User: Our target is a Type II toxin-antitoxin system PemK/MazF family toxin, and what stands out at its binding site is a pair of neighboring phenylalanines in a strand, greasy and aromatic. Everything we discuss, shapes and effects alike, comes from computation; no experiment has tested any of it.
The target sequence: MAEKSPKISPYVPNQQDIIYIDFNPSVGHEIRKRRPALVLSNQGYSRMTHLVVVAPITHAMNNSLRESGFLIRVNNDKIDGFVNPLQFFTYDFQSHHAEFVSVLDTPSFVRAKQTITDILN
The starting binder, 66 residues: MRRYDLEVRLVRLRGRDGRYVPLFVVIARDEDGNIVAYLGNPADDISRRELEAAAREALDEARARQ

Modelled complex:
Amino acid sequence: MAEKSPKISPYVPNQQDIIYIDFNPSVGHEIRKRRPALVLSNQGYSRMTHLVVVAPITHAMNNSLRESGFLIRVNNDKIDGFVNPLQFFTYDFQSHHAEFVSVLDTPSFVRAKQTITDILN
Amino acid sequence: MRRYDLEVRLVRLRGRDGRYVPLFVVIARDEDGNIVAYLGNPADDISRRELEAAAREALDEARARQ
């Protein structure tokens, strides 16, 4: 059953959400960097595990990745960039300060999810 | 205490331009075989060892919440 208003804290990421979240730069290195991301995991998973699986949304891409057809344009008022479904990370959403921004359009989400399904199958 | 098995895969995806992109993918499963966590990155952006370490960090964070 989907959770209904009023809002309760804390936010629990739901699939298809666009969020800000603090990304680890690399193992054992510098400070985290806050970037937009697409939520790939469903809300039930996040409630049970306190984890979220995300793909980053970015502007900086090498030309070969842009030509590959994997990148998905984010087309809304709040976030401009590209979902990269070839990169995905699992983070604790509270300690990485996940913050809801918007919901990705469904056709774009279906494309991202299909790529992830192809990678994992 | 839960046990997790890490599986590392090298996956090759063919893009629209006909070129292949090699990815390392790490999948963590619990004792029942359910996927608990997964991470992926193009193989030229990260070493296998670094991606495995990132997966263990994610699992450590999950265990701290239990």
């Amino acid at each position: 059953m989907a959770e209904k208003s009023p809002k309760i804290s804390p936010y629990v990421p739901n699939q298809q959400d666009i969020i800000y979240i603090d990304f680890n730069p690399s193992v054992g290195h510098e400070i985290r960097k806050r970037r937009p991301a697409l939520v790939l995991s469903n809300q039930g998973y996040s409630r049970m595990t306190h984890l979220v699986v995300v793909a980053p949304i970015t502007h900086a891409m090498n030309n070969s990745l842009r030509e590959s057809g994997f990148l998905i344009r984010v087309n809304n008022d709040k976030i401009d960039g590209f979902v990269n479904p070839l990169q995905f990370f699992t983070y604790d959403f509270q300690s990485h300060h996940a913050e809801f921004v918007s919901v990705l359009d469904t056709p774009s989400f279906v494309r991202a999810k299909q790529t992830i399904t192809d990678i994992l199958n | 205490m839960r046990r997790y098995d890490l599986e590392v895969r090298l996956v090759r995806l063919r893009g629209r331009d006909g070129r292949y992109v090699p990815l390392f993918v790490v999948i963590a499963r619990d004792e029942d075989g359910n996927i608990v966590a997964y991470l992926g990155n193009p193989a030229d952006d990260i070493s296998r060892r670094e991606l495995e370490a990132a997966a263990r960090e994610a699992l450590d964070e999950a265990r701290a919440r239990q």
The phenylalanines are the target's Phe88 and Phe89. What faces them?

Model: The binder's strands do. Its Val25 rests against Phe88 and its Leu39 against Phe89, while the binder's Gly40 pairs backbone to backbone with Phe88. To one side, the binder's helix places Glu61 and Arg65 near the target's Arg32 and Asp92, where opposite charges meet.

User: Start with Asn41, in the binder's third strand. Imagine a version that differs from the best design so far only by N41A. How would its affinity compare?

Model: Much lower predicted affinity. Asn41 hydrogen-bonds to the target's Gln87 and lies against it; with alanine, the model finds no placement it trusts. Alanine's side chain can't hydrogen-bond, which may contribute. The starting design stays the reference.

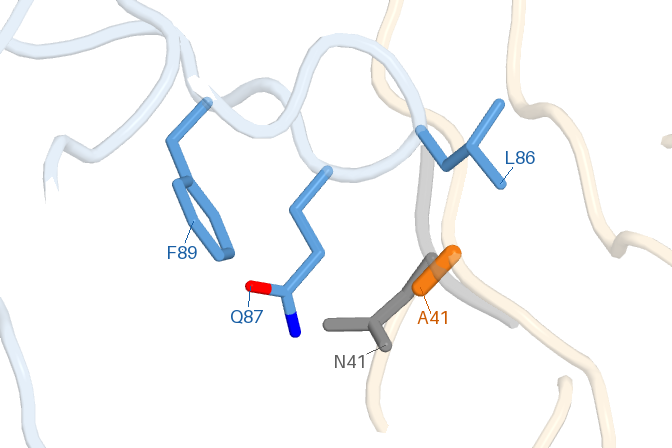
N41A beside the target's Leu86, Gln87 and Phe89, with the old side chain in gray, the new one in orange and the target's residues in blue. Throughout, dashed lines are the polar contacts of just the one model drawn; the text counts only contacts that most of the models share.

User: Next, the helix. Weaker or stronger: the binder with A54M?

Model: Weaker, by a wide margin, in the predictions. Ala54 has no steady contact with the target, and Met54 only grazes the target's Val27. The whole binder shifts: Arg16 loses its backbone pairing with the target's Ser68 and its contact with Gly69, and Val25 leaves Phe88. New contacts from Leu13 to Asp118, Arg16 to Arg111 and Val21 to Phe70 don't make up for that. Methionine's extra size may be what disturbs the fit. The mutation is dropped.

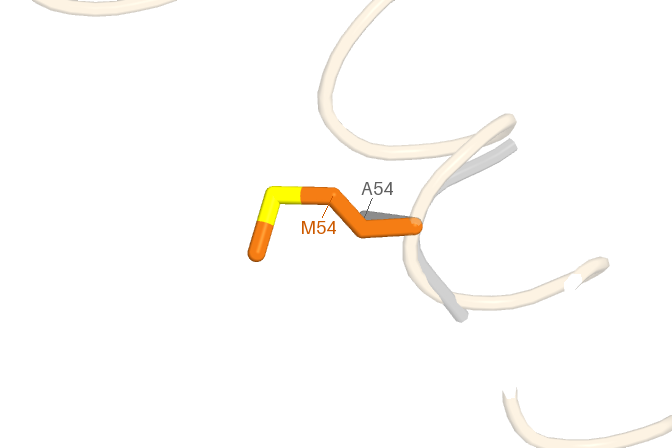
A54M in the binder's helix, with no target residue close enough to be drawn.

User: Val25 sits in the second strand, against Phe88. If V25Y were the only difference from the best design so far, would predicted binding remain the same?

Model: No, it would decrease sharply. Valine's contact with Phe88 gives way to a tyrosine for which the model has no reliable placement. Tyrosine is much larger and carries a polar hydroxyl, so it may suit this greasy spot poorly. Val25 stays.

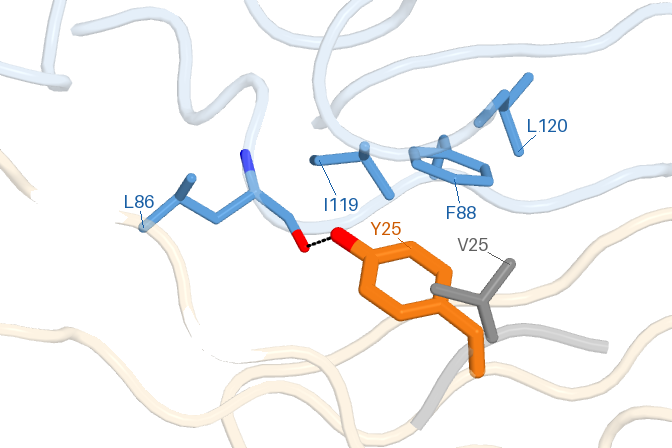
V25Y near the target's Leu86, Phe88, Ile119 and Leu120.

User: Asp17, in a binder loop, lies against the target's Glu67, so two negative charges are close. May I ask whether the D17N variant should bind worse than the best design so far?

Model: Yes, worse, according to the model. Removing a like charge ought to help, so local chemistry doesn't account for this. But the pose moves: Asn17 only brushes Glu67, Arg16 loses its backbone pairing with Ser68, Val25 loses Phe88, and Val36 loses its backbone hydrogen bond to the target's Tyr45. Those losses may outweigh new contacts from Arg9, Leu13 and Arg16. Asp17 is kept for now.

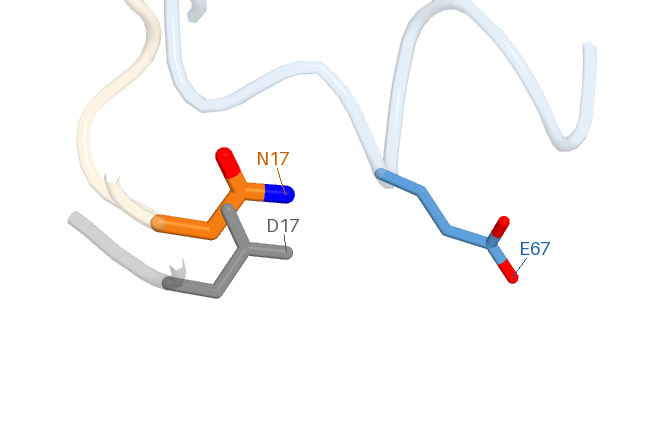
D17N beside the target's Glu67.

User: Now three at once: V11L + Y38I + R63D. Should I prioritize that combination when choosing which binders to make?

Model: No, deprioritize it; predicted binding falls heavily. Val11 lightly touches the target's Ile119, Arg63 has no steady contact, and Tyr38 rests on Val53, Phe88 and Leu120 while its backbone hydrogen-bonds to Thr90. The model can't settle where any of the replacements sit. With three changes together, the blame can't be assigned, and none is carried forward.

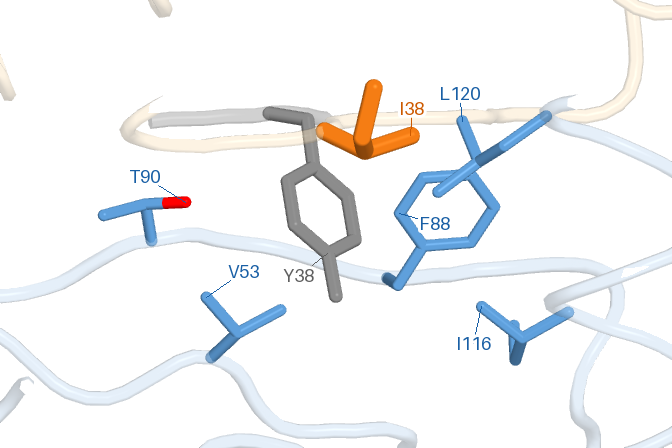
Y38I, from the triple mutant, near the target's Val53, Phe88, Thr90, Ile116 and Leu120.

User: Another triple, still on the starting design: V21I + V25L + N41A. Does this variant lose affinity for the target?

Model: No, it is predicted to gain affinity, and it becomes the best design so far. Ile21 keeps Val21's contact with the target's Leu86 and adds Phe70. Leu25 keeps Phe88 and adds Ile119 and Leu120. Ala41 gives up the hydrogen bond to Gln87 and merely skims Leu86 and Gln87. The added greasy contact may more than repay that loss, though the round can't show which mutation matters most.

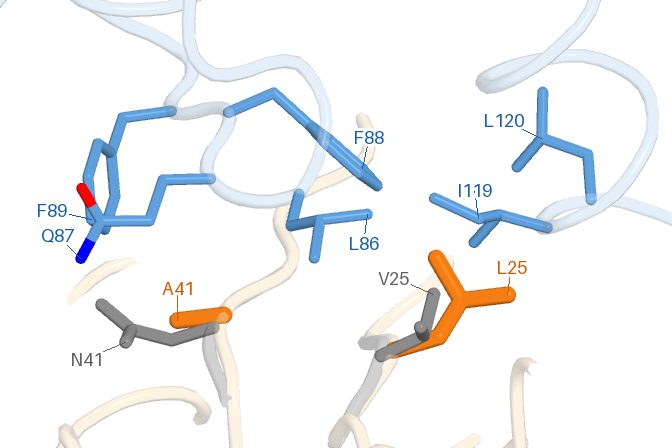
V25L and N41A near the target's Leu86, Gln87, Phe88, Phe89, Ile119 and Leu120.

User: From that new reference, imagine a version that differs only by L25D + L39I + P42N. How would its affinity compare?

Model: Far lower, as modelled. Leu25 touches Phe88, Ile119 and Leu120, Leu39 touches Phe89 and Thr90, and Pro42 touches Leu86; none of the replacements has a dependable placement. A charged aspartate among greasy residues is a plausible culprit, but the three changes aren't separated here. All are dropped.

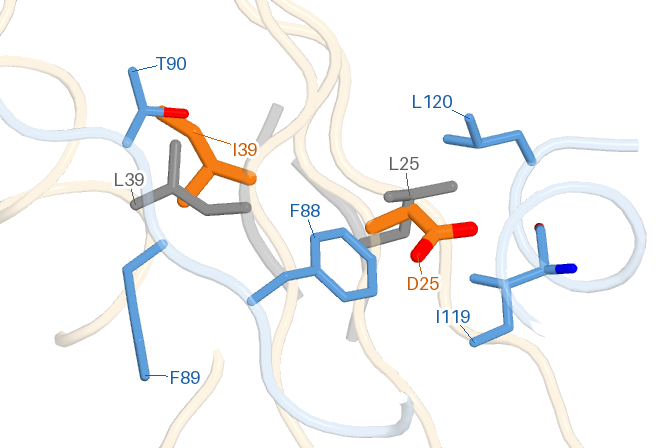
L25D and L39I near the target's Phe88, Phe89, Thr90, Ile119 and Leu120.

User: V11L appeared in an earlier triple. Weaker or stronger: the binder with V11L alone?

Model: Much weaker, the model predicts. Leu11 actually rests more firmly on the target's Ile119 than Val11 does. Elsewhere, though, Arg9 loses its hydrogen bond to the backbone of Leu120, Asp45 loses one to Gln87, and Ala58 leaves Thr90. Leucine's extra bulk may upset the surrounding fit. Val11 stays.

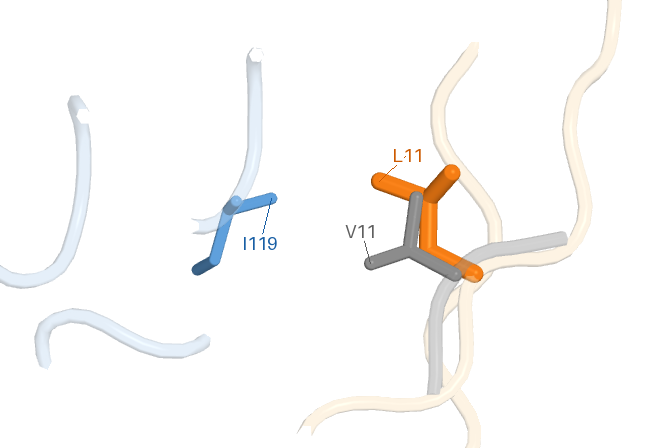
V11L beside the target's Ile119.

User: Return to Asp17, now in the improved background. If D17N were the only difference from the best design so far, would binding remain the same?

Model: No, it is predicted to increase, and D17N joins the best design so far. This time Asn17 keeps the contact with Glu67, with no shift in pose reported. A neutral side chain beside a negative one avoids like-charge repulsion, which may be the benefit once the binder holds its position.

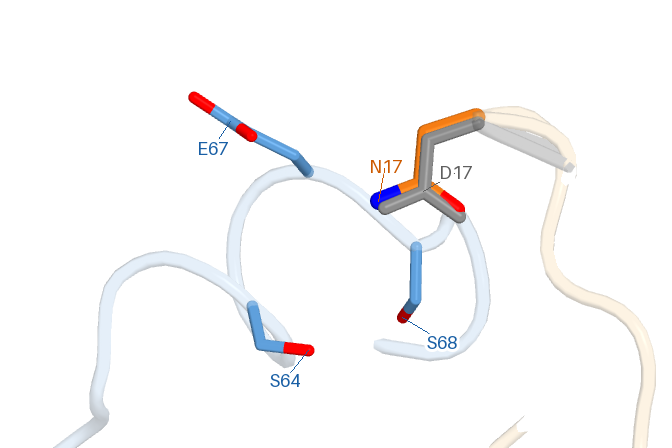
D17N near the target's Ser64, Glu67 and Ser68.

User: Back to position 25, now leucine. Should the L25Q variant bind the target worse than the best design so far?

Model: Yes, worse, by prediction. Leu25 covers Phe88, Ile119 and Leu120; Gln25 only grazes Phe88. Arg9's hydrogen bond to the backbone of Leu120 and Tyr38's contact with Val53 also go. A polar side chain probably suits these greasy neighbors less well. Leu25 stays.

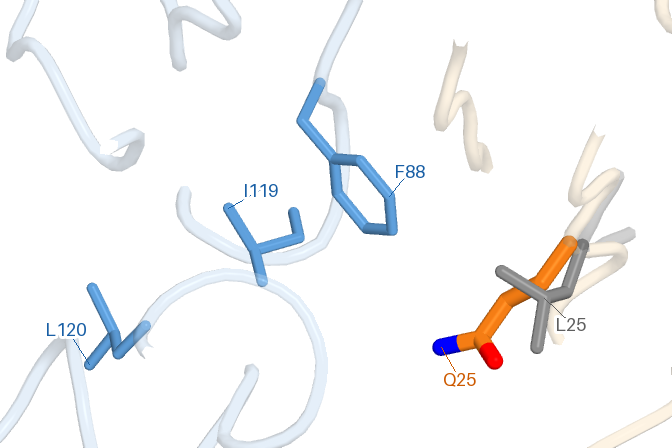
L25Q near the target's Phe88, Ile119 and Leu120.

User: Leu13, in the first strand, touches the target's Phe70, Leu86 and Ile119. Should I prioritize L13F?

Model: No particular reason; predicted binding is about unchanged. Phe13 keeps all three contacts and adds Thr115 and Asp118, while Arg16 gains Phe70, Leu51 gains Phe89 and Arg65 gains Asp92. Against that, Asn17 loses Glu67 and Ile21 loses both Phe70 and Leu86. Gains and losses may roughly cancel. Leu13 is retained.

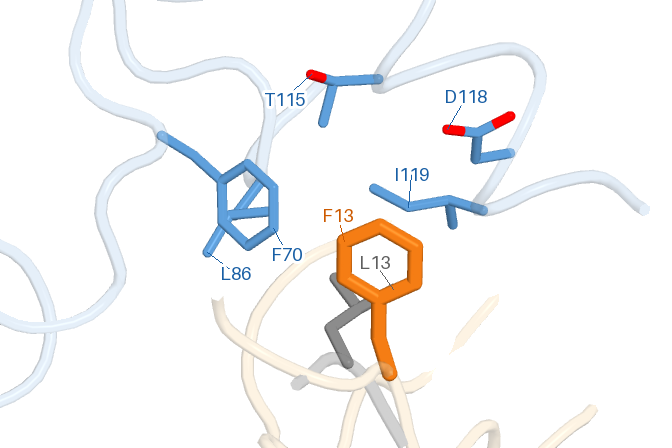
L13F near the target's Phe70, Leu86, Thr115, Asp118 and Ile119.

User: What about restoring the original valine at position 25? Does the L25V variant lose affinity?

Model: Yes, a great deal is lost in the predictions. Val25 reaches only Ile119, giving up Phe88 and Leu120. Asn17 also leaves Glu67, Glu50 leaves Val27, and Glu57 loses its hydrogen bond to the target's Asn24. Valine is smaller, so it likely fills this greasy patch less fully. Leu25 stays.

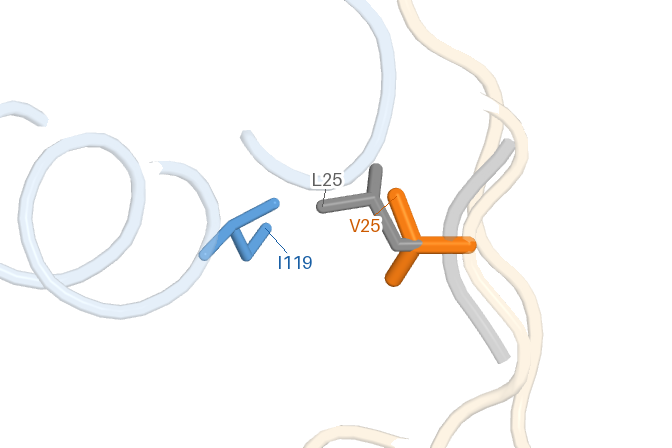
L25V beside the target's Ile119.

User: Gly40 pairs backbone to backbone with Phe88. Imagine a version that differs from the best design so far only by G40W. How would its affinity compare?

Model: Far lower, the model expects. That pairing is no longer seen in any trustworthy pose. Tryptophan is the largest side chain and glycine has almost none, so crowding is a reasonable suspicion. Gly40 stays.

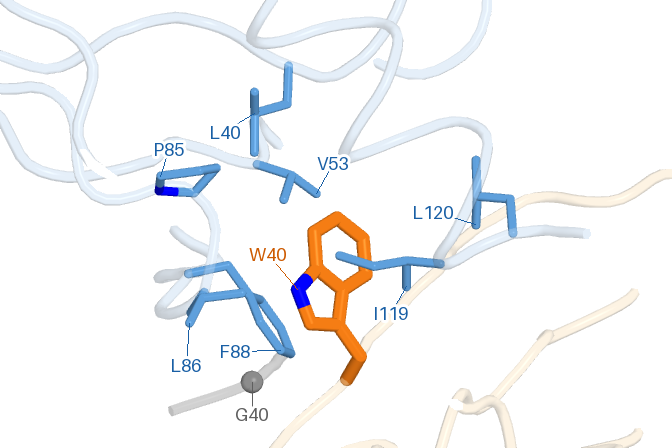
G40W near the target's Leu40, Val53, Pro85, Leu86, Phe88, Ile119 and Leu120.

User: Y38I was also part of the first triple. Weaker or stronger: the binder with Y38I by itself?

Model: Stronger, in the predictions, and it becomes part of the best design so far. The listed contacts are identical: Val53, Phe88 and Leu120, plus the backbone hydrogen bond to Thr90. They therefore don't explain the gain; isoleucine's lack of a polar hydroxyl among greasy neighbors may help.

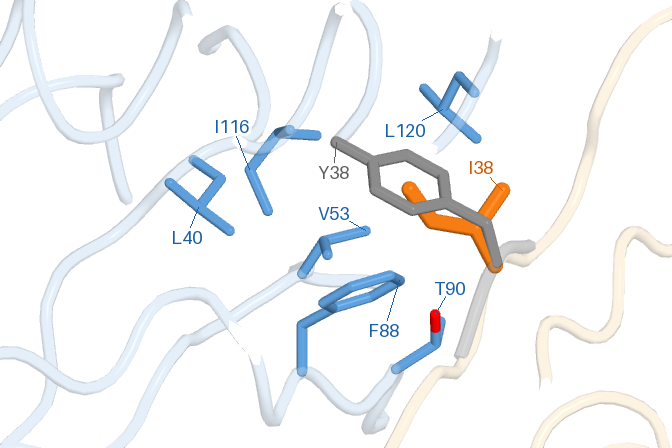
Y38I near the target's Leu40, Val53, Phe88, Thr90, Ile116 and Leu120.

User: Arg16 sits in a loop by Ser68 and Gly69. If R16K were the only difference from the best design so far, would binding remain the same?

Model: Yes, roughly the same, as computed. Lysine keeps the backbone pairing with Ser68 and the contact with Gly69. It also keeps the positive charge, consistent with so little change. Arg16 is retained.

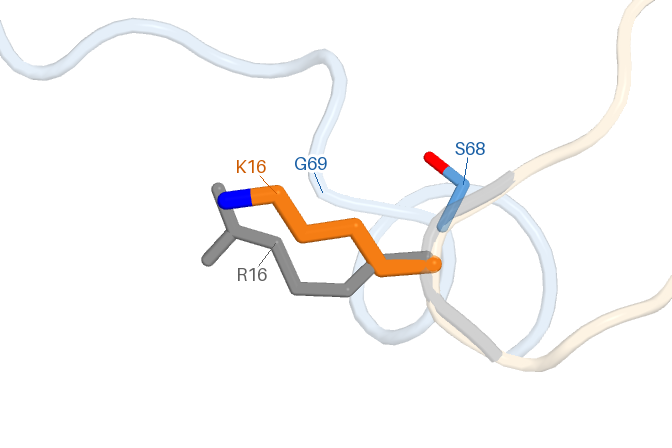
R16K beside the target's Ser68 and Gly69.

User: On the helix, Arg65 forms a salt bridge with the target's Asp92, hydrogen-bonds to Gln94 and touches His50. Should the R65P variant bind worse than the best design so far?

Model: Yes, far worse, the model predicts. No reliable pose remains to show those contacts. Proline has no charge to offer Asp92, which probably costs the salt bridge. Arg65 stays.

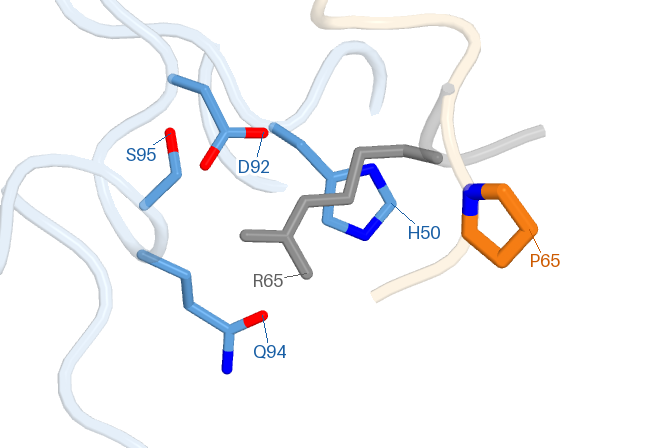
R65P near the target's His50, Asp92, Gln94 and Ser95.

User: L39I has been seen only alongside other changes. Should I prioritize it alone?

Model: No, deprioritize it; predicted binding falls. Leucine and isoleucine both rest on Phe89, and both are greasy and equal in size, so the contacts leave the drop unexplained. Leu39 stays.

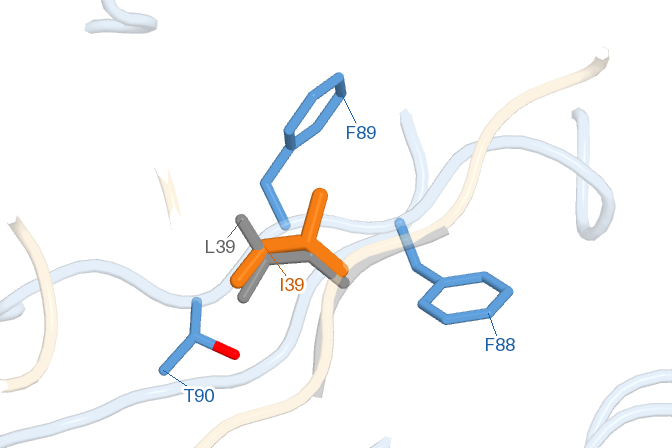
L39I near the target's Phe88, Phe89 and Thr90.

User: Last, Glu61, which bridges to Arg32, hydrogen-bonds to His96 and to the backbone of Asp92, and also touches Asp92. Does E61D lose affinity?

Model: No, predicted affinity is about preserved. Asp61 keeps only the contact with Asp92, but Glu57 forms a salt bridge with Arg32 and Glu50 hydrogen-bonds to the backbone of Val27. Those nearby negative charges may compensate. Glu61 is retained.

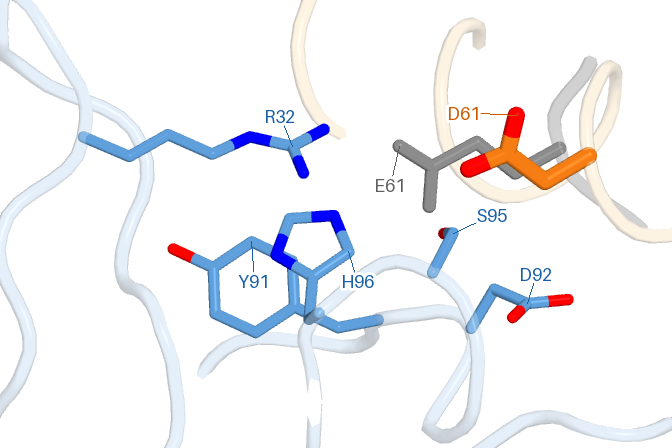
E61D near the target's Arg32, Tyr91, Asp92, Ser95 and His96.

User: So which design ends up best?

Model: The one carrying D17N + V21I + V25L + Y38I + N41A, predicted to bind far better than the starting binder.
The final sequence: MRRYDLEVRLVRLRGRNGRYIPLFLVIARDEDGNIVAILGAPADDISRRELEAAAREALDEARARQ

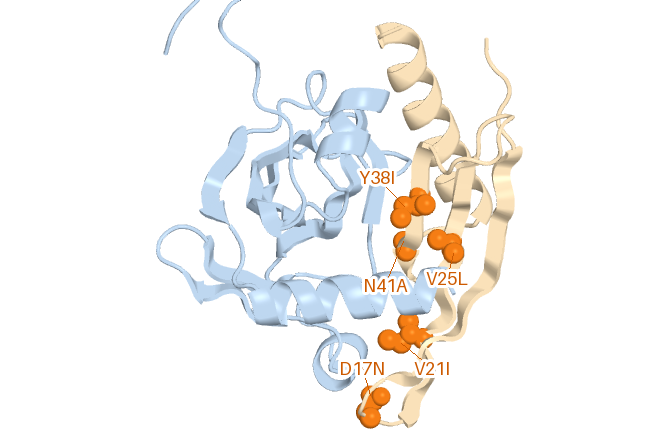
The whole final complex, with the target in pale blue, the binder in pale orange and the side chains that differ from the start as orange spheres.

User: What, then, does this target want from a binder?

Model: The predictions favor a greasy center. Position 25 matters most clearly: leucine covers Phe88, Ile119 and Leu120, while valine and glutamine both fare worse in its place. Isoleucine suits position 38, and leucine is preferred at 39. Position 13 accepts leucine or phenylalanine. Isoleucine at 21 arrived with other changes, so its own share is unknown.

Around that center, charge should match the target. Arg65 answers Asp92, and an acidic residue at 61, glutamate or aspartate, suits the area around Arg32. Position 16 takes arginine or lysine. Beside Glu67, asparagine at 17 is favored in the improved background, though not in the starting one.

Avoid bulk at Gly40, proline at 65, and enlarging Val11; Ala54 also resisted enlargement, though only in the starting design. Position 41 stays open: alanine alone looked poor, yet it belongs to the best design. The broader lesson is that a mutation's predicted effect depends on its background, so a rejected one can deserve a second look.